Side-chain replacements in a minibinder against a Yersinia FaeA-like protein

The surface that the binder covered on the FaeA-like protein from Yersinia consisted of one helix and the loop leading into it. It displayed two tyrosines, a leucine and several polar or positively charged side chains to a helical minibinder of 84 residues.

Target sequence, possibly one domain of the protein: MVNYTKKISDLLYTHDYLTTAEIAYALNISVYQARYHLLKEYRKGTISMKTTGRGGKVRWSRTIANGDK

Starting binder sequence: MSKEQREIVSQLFEFMFPDVAASDKYPGERARGMSLLSQLVEKTNMTEDMSDALVEKYGEKLEGMSNKQKLDLLAELVKEAPAQ

In silico complex, binder last:
């Protein structure tokens, strides 16, 4: 079973502010699959969703824990 | 339907029908899609692991399908799914 929590966390630790499409490419999965897993991580609070205004693409960022200053 | 099952329905709806989920322009597709997904989740007593497996199986195949084709696929899945 693929551990997408770890894969997404590792990717965003290295390359912050990636779009859903960029994450899909990096993980070699479809945009549909990437969006599914990213929304699940977002609901868990491990990543944050940023937009660049109305109609802008969503960008994902890791949520900074207190110990990660 | 449990809280976990409602969350699975919501997650699968956004997975299968992202344009319908993002807009008020498709009320018929929204109603039918939500109804079929609710039926699938209840009939199979779907778990998160089963939802993840479905996403892996269909994740690439949905690209290029119209919403009508996705609704037809979902109706077939409800029909063929084993009751749990």
């Amino acid at each position: 079973m693929v551990n997408y929590t770890k894969k997404i966390s590792d990717l965003l630790y290295t390359h912050d502010y990636l779009t859903t499409a960029e994450i899909a490419y990096a993980l070699n999965i479809s945009v549909y699959q990437a969006r599914y897993h990213l929304l699940k991580e977002y609901r868990k609070g491990t990543i944050s969703m940023k937009t660049t205004g109305r109609g802008g693409k969503v960008r994902w960022s890791r949520t900074i824990a207190n110990g990660d200053k | 339907m449990s809280k976990e099952q409602r969350e699975i329905v919501s997650q699968l709806f956004e997975f299968m029908f992202p344009d319908v989920a993002a807009s008020d322009k498709y009320p018929g597709e929204r109603a039918r899609g939500m109804s079929l997904l609710s039926q699938l989740v209840e009939k199979t007593n779907m778990t998160e692991d089963m939802s993840d497996a479905l996403v892996e199986k269909y994740g690439e195949k949905l690209e290029g399908m119209s919403n009508k084709q996705k609704l037809d696929l979902l109706a077939e899945l409800v029909k063929e799914a084993p009751a749990q």

All structures and effects on binding described here were computed, so they are plausible estimates and not measurements.

In the starting model, binder Ser10, Gln11, Glu14, Phe15 and Pro18 ran along the target helix from Arg43 back to Tyr32. The binder's fourth helix lay alongside, with Glu48, Ser51, Asp52 and Val55 facing target Lys40, Tyr36 and Gln33. Each variant carried one replacement and was compared with its parent, the best design up to that point.

The Q11L variant was predicted to improve binding greatly. In the binder's first helix, Gln11 had rested against target Lys40 alone, whereas leucine nestled among Tyr36, Leu39, Lys40 and Arg43. Lysine and arginine have hydrocarbon stems beneath their charged tips, so these residues probably offered a largely nonpolar patch that suited leucine. This variant became the parent.

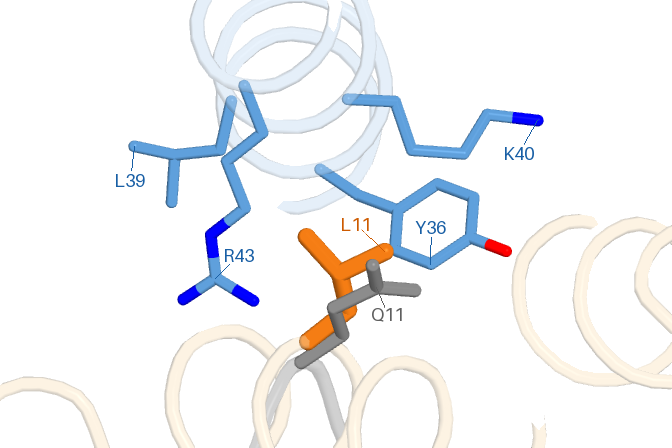
Q11L beside target Tyr36, Leu39, Lys40 and Arg43, with the old side chain in gray, the new one in orange and target residues in blue. Here and below, any dashes link polar atoms that lie close in one sampled model; the description keeps to bonds found in a majority of the models.

D52E appeared highly detrimental to predicted binding. Binder Asp52 had hydrogen-bonded to target Tyr36, packed against it and formed a salt bridge with Lys40. Glutamate kept the salt bridge and the packing, and also touched target His37, but lost the hydrogen bonding. The extra methylene presumably carried the carboxylate out of position for Tyr36, even though the charge was unchanged.

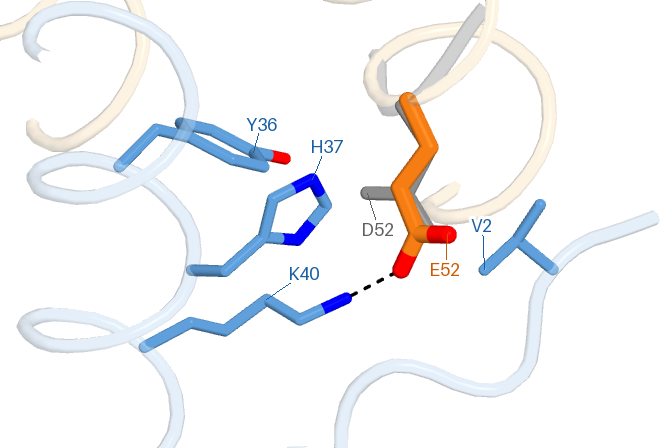
D52E with target Tyr36, His37 and Lys40.

With L54F in the binder, the complex was expected to form about as readily as before. Neither leucine nor phenylalanine at this fourth-helix position made a consistent contact with the target. Some packing appeared elsewhere, including binder Leu12 against target Tyr36, but it brought no clear advantage, and the parent was kept.

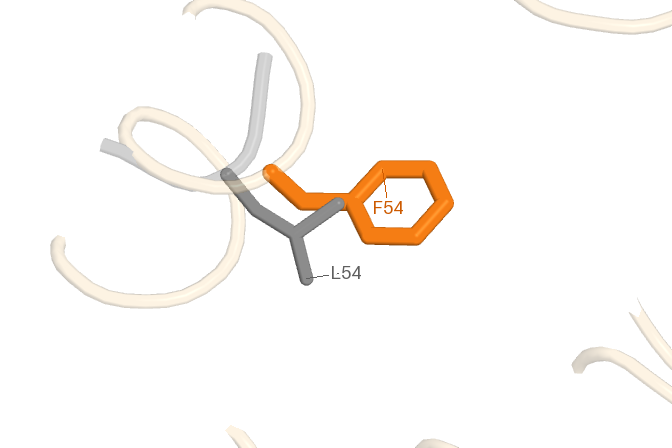
L54F, with no target residue near enough to be drawn.

The P18M variant sharply reduced predicted binding relative to the parent. Pro18, in the binder's second helix, had only grazed target Arg35, yet with methionine the binder could not be placed reliably on the target. So light a contact hardly explained the loss. Proline restricts the backbone, and it may have maintained a local shape on which the interface depended.

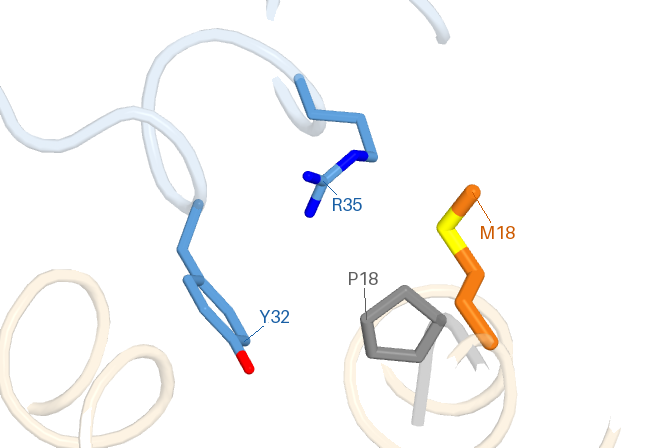
P18M laid onto the parent's pose, with target Tyr32 and Arg35.

L11Y appeared very harmful to binding in the model. Binder Leu11 had fitted among target Tyr36, Leu39, Lys40 and Arg43, while the tyrosine variant had no dependable bound arrangement. A long, rigid ring with a polar tip was probably more than this site could accommodate, and leucine stayed.

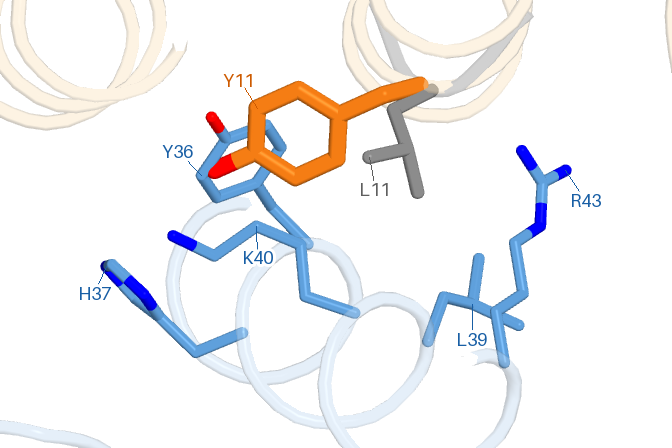
L11Y laid onto the parent's pose, among target Tyr36, His37, Leu39, Lys40 and Arg43.

When the binder underwent K70I, its complex was predicted to form about as readily as the parent's. Lys70, in the fifth helix, had donated a hydrogen bond to target Tyr32, and isoleucine made no lasting contact. That bond seemed dispensable, perhaps because water could satisfy the same groups nearly as well. The replacement was not retained.

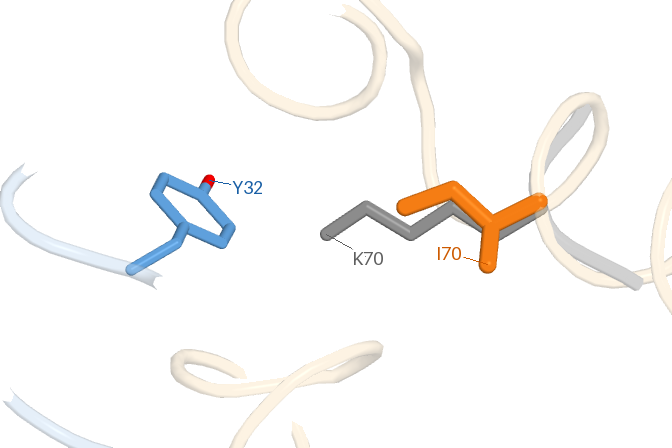
K70I with target Tyr32.

The computed effect of the V55F variant was to reduce binding. Binder Val55 had lain against target Gln33 and Tyr36, and phenylalanine kept both partners while reaching Tyr32 as well. The contacts alone therefore did not explain the decline. One possibility was that the ring crowded a space that valine already filled adequately.

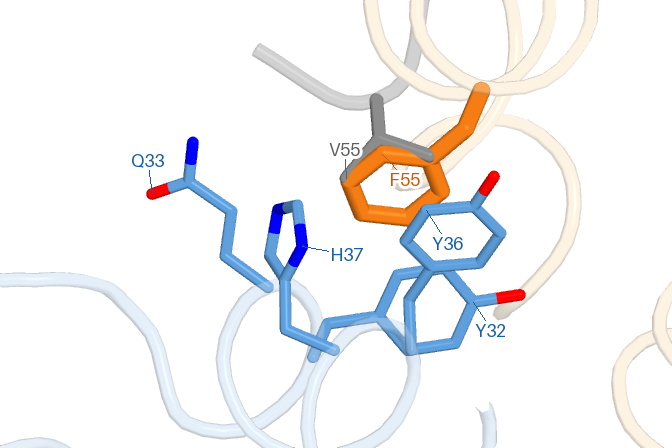
V55F with target Tyr32, Gln33, Tyr36 and His37.

E63W appeared inconsequential for predicted binding. In the parent, Glu63 of the binder's fourth helix leaned on target Tyr32, and tryptophan did the same. Binder Phe15 gained a contact with target Gln33, but the large indole ring itself found no new partner.

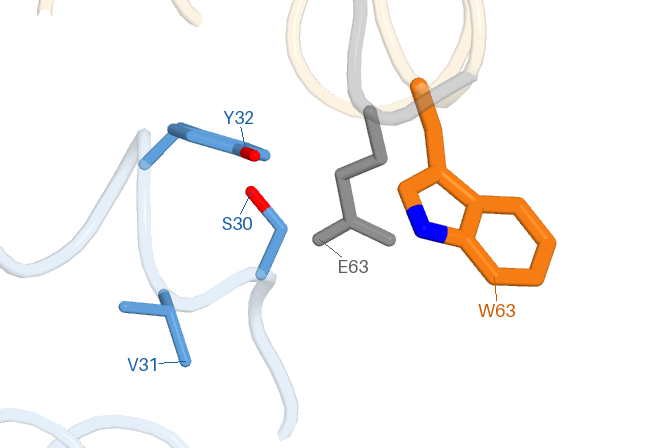
E63W beside target Ser30, Val31 and Tyr32.

With E63M, the modelled complex formed about as readily as with the parent. Methionine preserved the contact with target Tyr32, while binder Pro18 and Lys70 gained packing against target Arg35 and Tyr32, respectively. A flexible, neutral side chain served as well as glutamate, which suggested that the negative charge here mattered little.

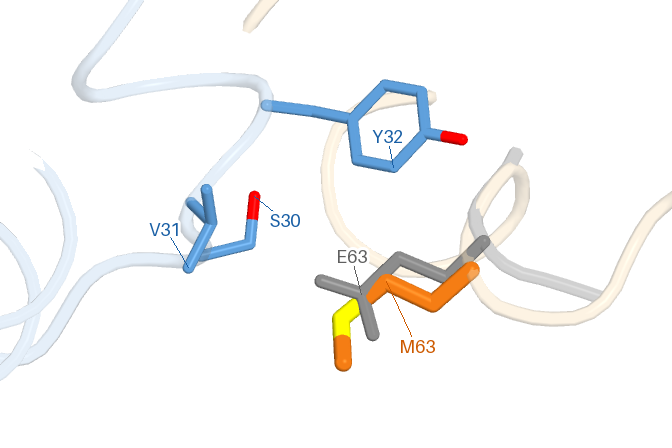
E63M beside target Ser30, Val31 and Tyr32.

The E63Y variant did essentially nothing to predicted binding. Tyrosine touched target Ser30 in addition to Tyr32, and a backbone hydrogen bond appeared between binder Glu14 and target Arg35. Since tryptophan, methionine and tyrosine all matched glutamate, position 63 probably lay at a tolerant edge of the interface. Glu63 remained in the parent.

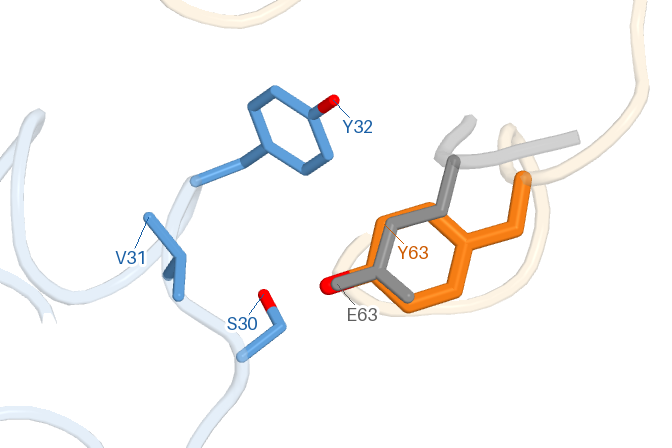
E63Y beside target Ser30, Val31 and Tyr32.

E48Y appeared strongly detrimental to modelled binding. Binder Glu48 had packed against target Lys40 and formed a salt bridge with it. Tyrosine instead met target Tyr42, with the binder in a different pose. Either the lost charge pair or the added bulk could have unsettled the original arrangement, and this variant alone could not separate the two.

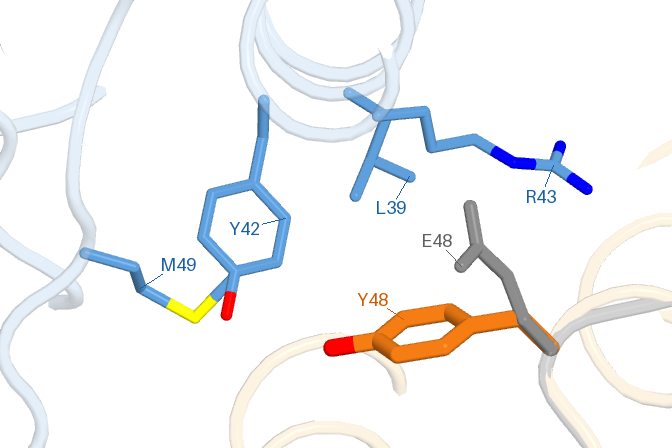
E48Y with the parent laid onto the new pose, near target Leu39, Tyr42, Arg43 and Met49.

Once the binder carried S51F, its complex was expected to form far less readily. The small hydroxyl group of binder Ser51 had hydrogen-bonded to target Tyr36, and with phenylalanine no convincing pose emerged. The ring could not supply that bond and probably needed room that the target tyrosine already occupied.

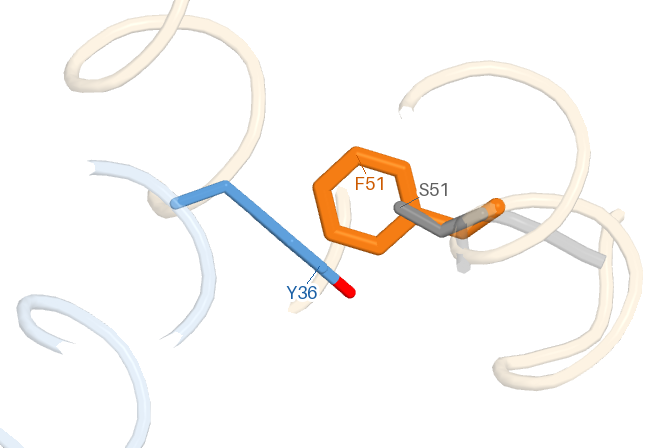
S51F with target Tyr36.

The P18Q variant was predicted to reduce binding greatly. Where binder Pro18 had just brushed target Arg35, glutamine packed against Arg35 and Val58, and the binder shifted on the target. A polar side chain thus fared poorly here, as nonpolar methionine had, consistent with a need for proline's compactness or backbone constraint.

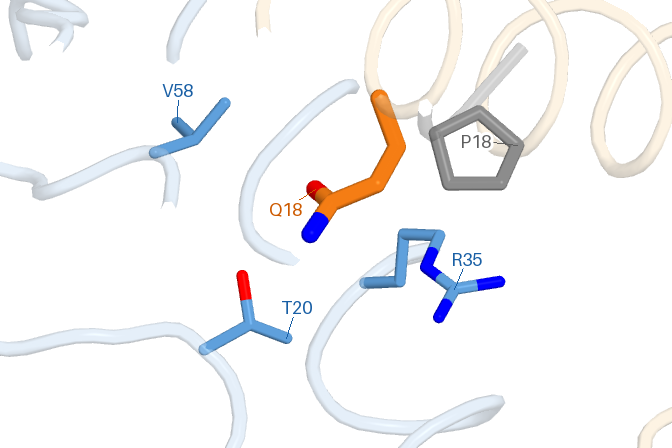
P18Q with the parent laid onto the new pose, near target Thr20, Arg35 and Val58.

E48Q appeared severely detrimental to computed binding. The salt bridge from binder position 48 to target Lys40 vanished, and glutamine lay against target Arg43 in a different pose. Glutamine is nearly the size of glutamate but neutral, so the missing charge was the simplest explanation for both this result and that of E48Y.

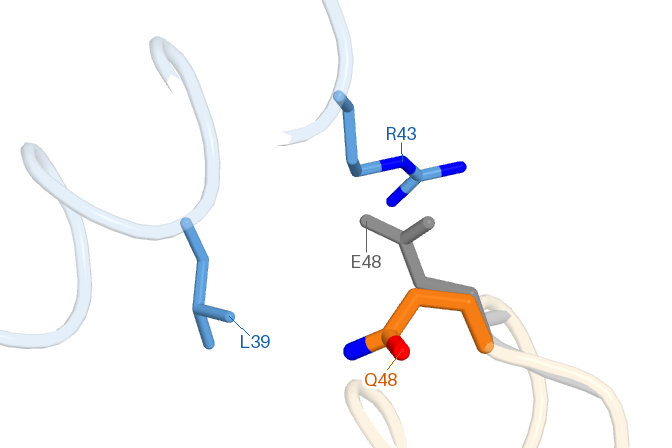
E48Q with the parent laid onto the new pose, near target Leu39 and Arg43.

After E14D, the complex was predicted to form about as readily as before. Aspartate kept the contact that binder Glu14 had made with target Leu39 and added a salt bridge to Arg43. The new charge pair may have gained little more than it cost in lost hydration, as is common on protein surfaces. The parent was unchanged.

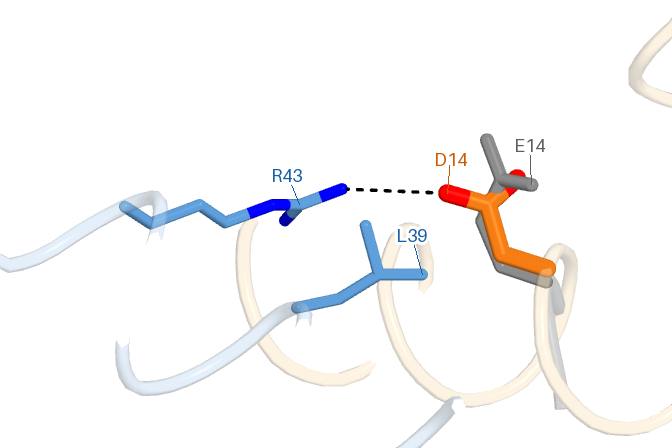
E14D with target Leu39 and Arg43.

The E60R variant improved predicted binding. Glu60, in the binder's fourth helix, had scarcely reached target Ser30. Arginine extended to the target loop, hydrogen-bonding to the backbone of Asn28 and lying against Ile29, while binder Glu56 gained a hydrogen bond to target Gln33. Arginine's length and its ability to donate hydrogen bonds probably suited this stretch of backbone. The variant, carrying Q11L and E60R, became the parent.

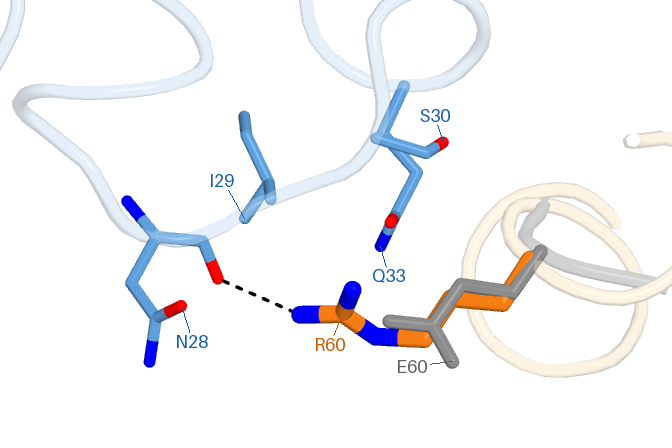
E60R with target Asn28, Ile29, Ser30 and Gln33.

P18R appeared very damaging to binding in the prediction. In the new parent, binder Pro18 rested against target Tyr32 and Arg35, but the arginine variant could not be positioned with any certainty. Repulsion from Arg35 may have contributed, although the similar losses with two neutral side chains pointed to the removal of proline as the shared cause.

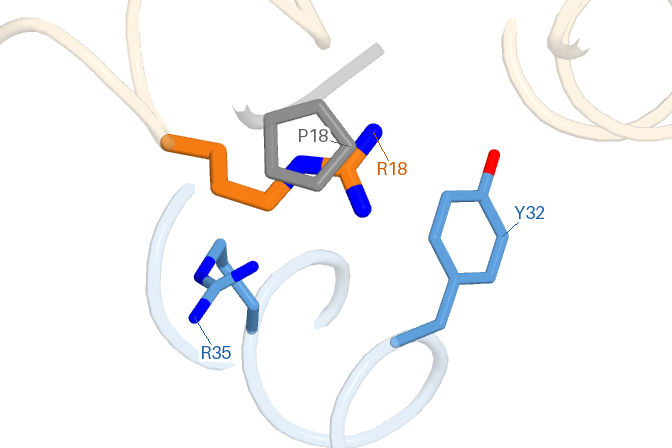
P18R laid onto the parent's pose, with target Tyr32 and Arg35.

When the binder underwent D52V, its complex was expected to form much less readily. Valine could reproduce neither the hydrogen bonding of Asp52 to target Tyr36 nor its salt bridge with Lys40, and it touched Arg43 instead. The pose shifted, with binder Ser10 and Leu11 losing target Arg43 and binder Glu14 losing target Leu39. Together with D52E, this suggested that the site needed a carboxylate on a short side chain.

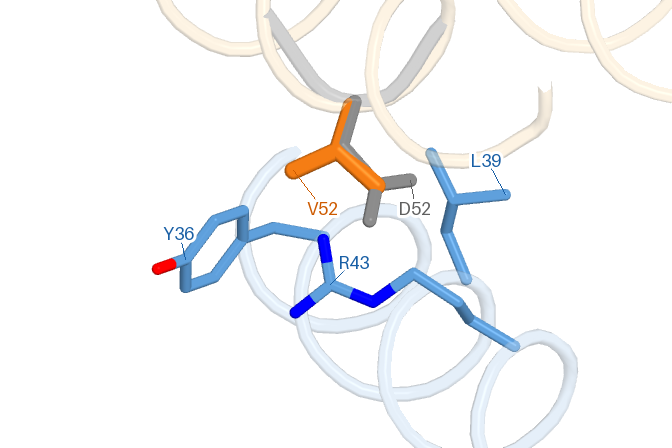
D52V with the parent laid onto the new pose, near target Tyr36, Leu39 and Arg43.

The F15T variant was computed to improve binding over the parent. Binder Phe15 had packed against target Tyr32 and Tyr36, and the smaller threonine kept both contacts while adding a backbone hydrogen bond with Arg35. Target Arg43 gained a backbone hydrogen bond with binder Glu7 and a salt bridge with binder Glu14, although some contacts were lost, including that of Glu14 with target Leu39. Removing the ring may have let the first helix settle more snugly. This replacement was kept.

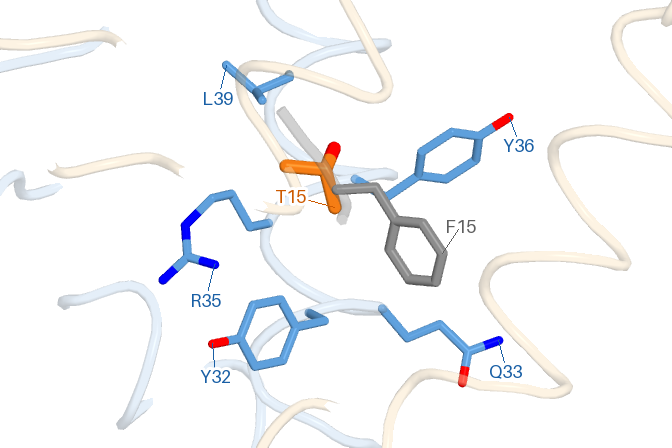
F15T with target Tyr32, Gln33, Arg35, Tyr36 and Leu39.

The best design of the series combined Q11L, F15T and E60R. It was predicted to bind far better than the starting design, and its interface was modelled with confidence.

Final binder sequence: MSKEQREIVSLLFETMFPDVAASDKYPGERARGMSLLSQLVEKTNMTEDMSDALVEKYGRKLEGMSNKQKLDLLAELVKEAPAQ

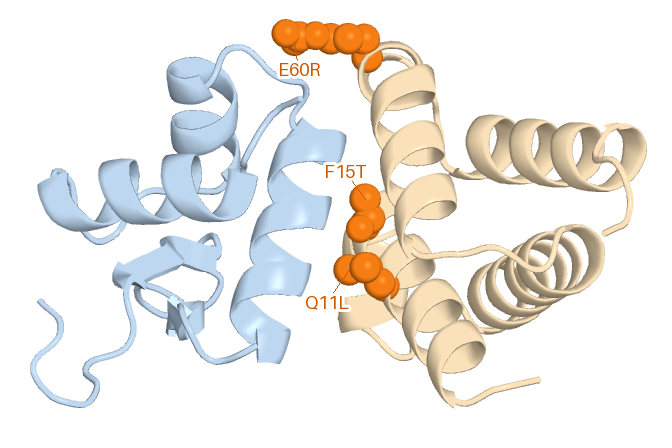
The whole final complex, with the target in pale blue, the binder in pale orange and the side chains that differ from the start as orange spheres.

Overall, the predictions favored a binder that surrounded target Tyr36 and Lys40 with closely fitting side chains. From the first helix, this meant a medium-sized aliphatic residue, leucine, at position 11, and a small one, threonine, at position 15. From the fourth helix, it meant a negative charge at 48 for Lys40, a small hydrogen-bonding serine at 51 for Tyr36, the short carboxylate of aspartate at 52 for both, and a compact valine at 55. Arginine at binder position 60 extended the interface along the target loop, and proline was preferred at 18 despite its modest contacts.

The replacements tried at binder positions 14, 54, 63 and 70 made little predicted difference, even when they added contacts. The predictions argued against aromatic rings at 11, 48, 51 and 55, against neutralizing Glu48, against lengthening Asp52 or making it nonpolar, and against giving up Pro18.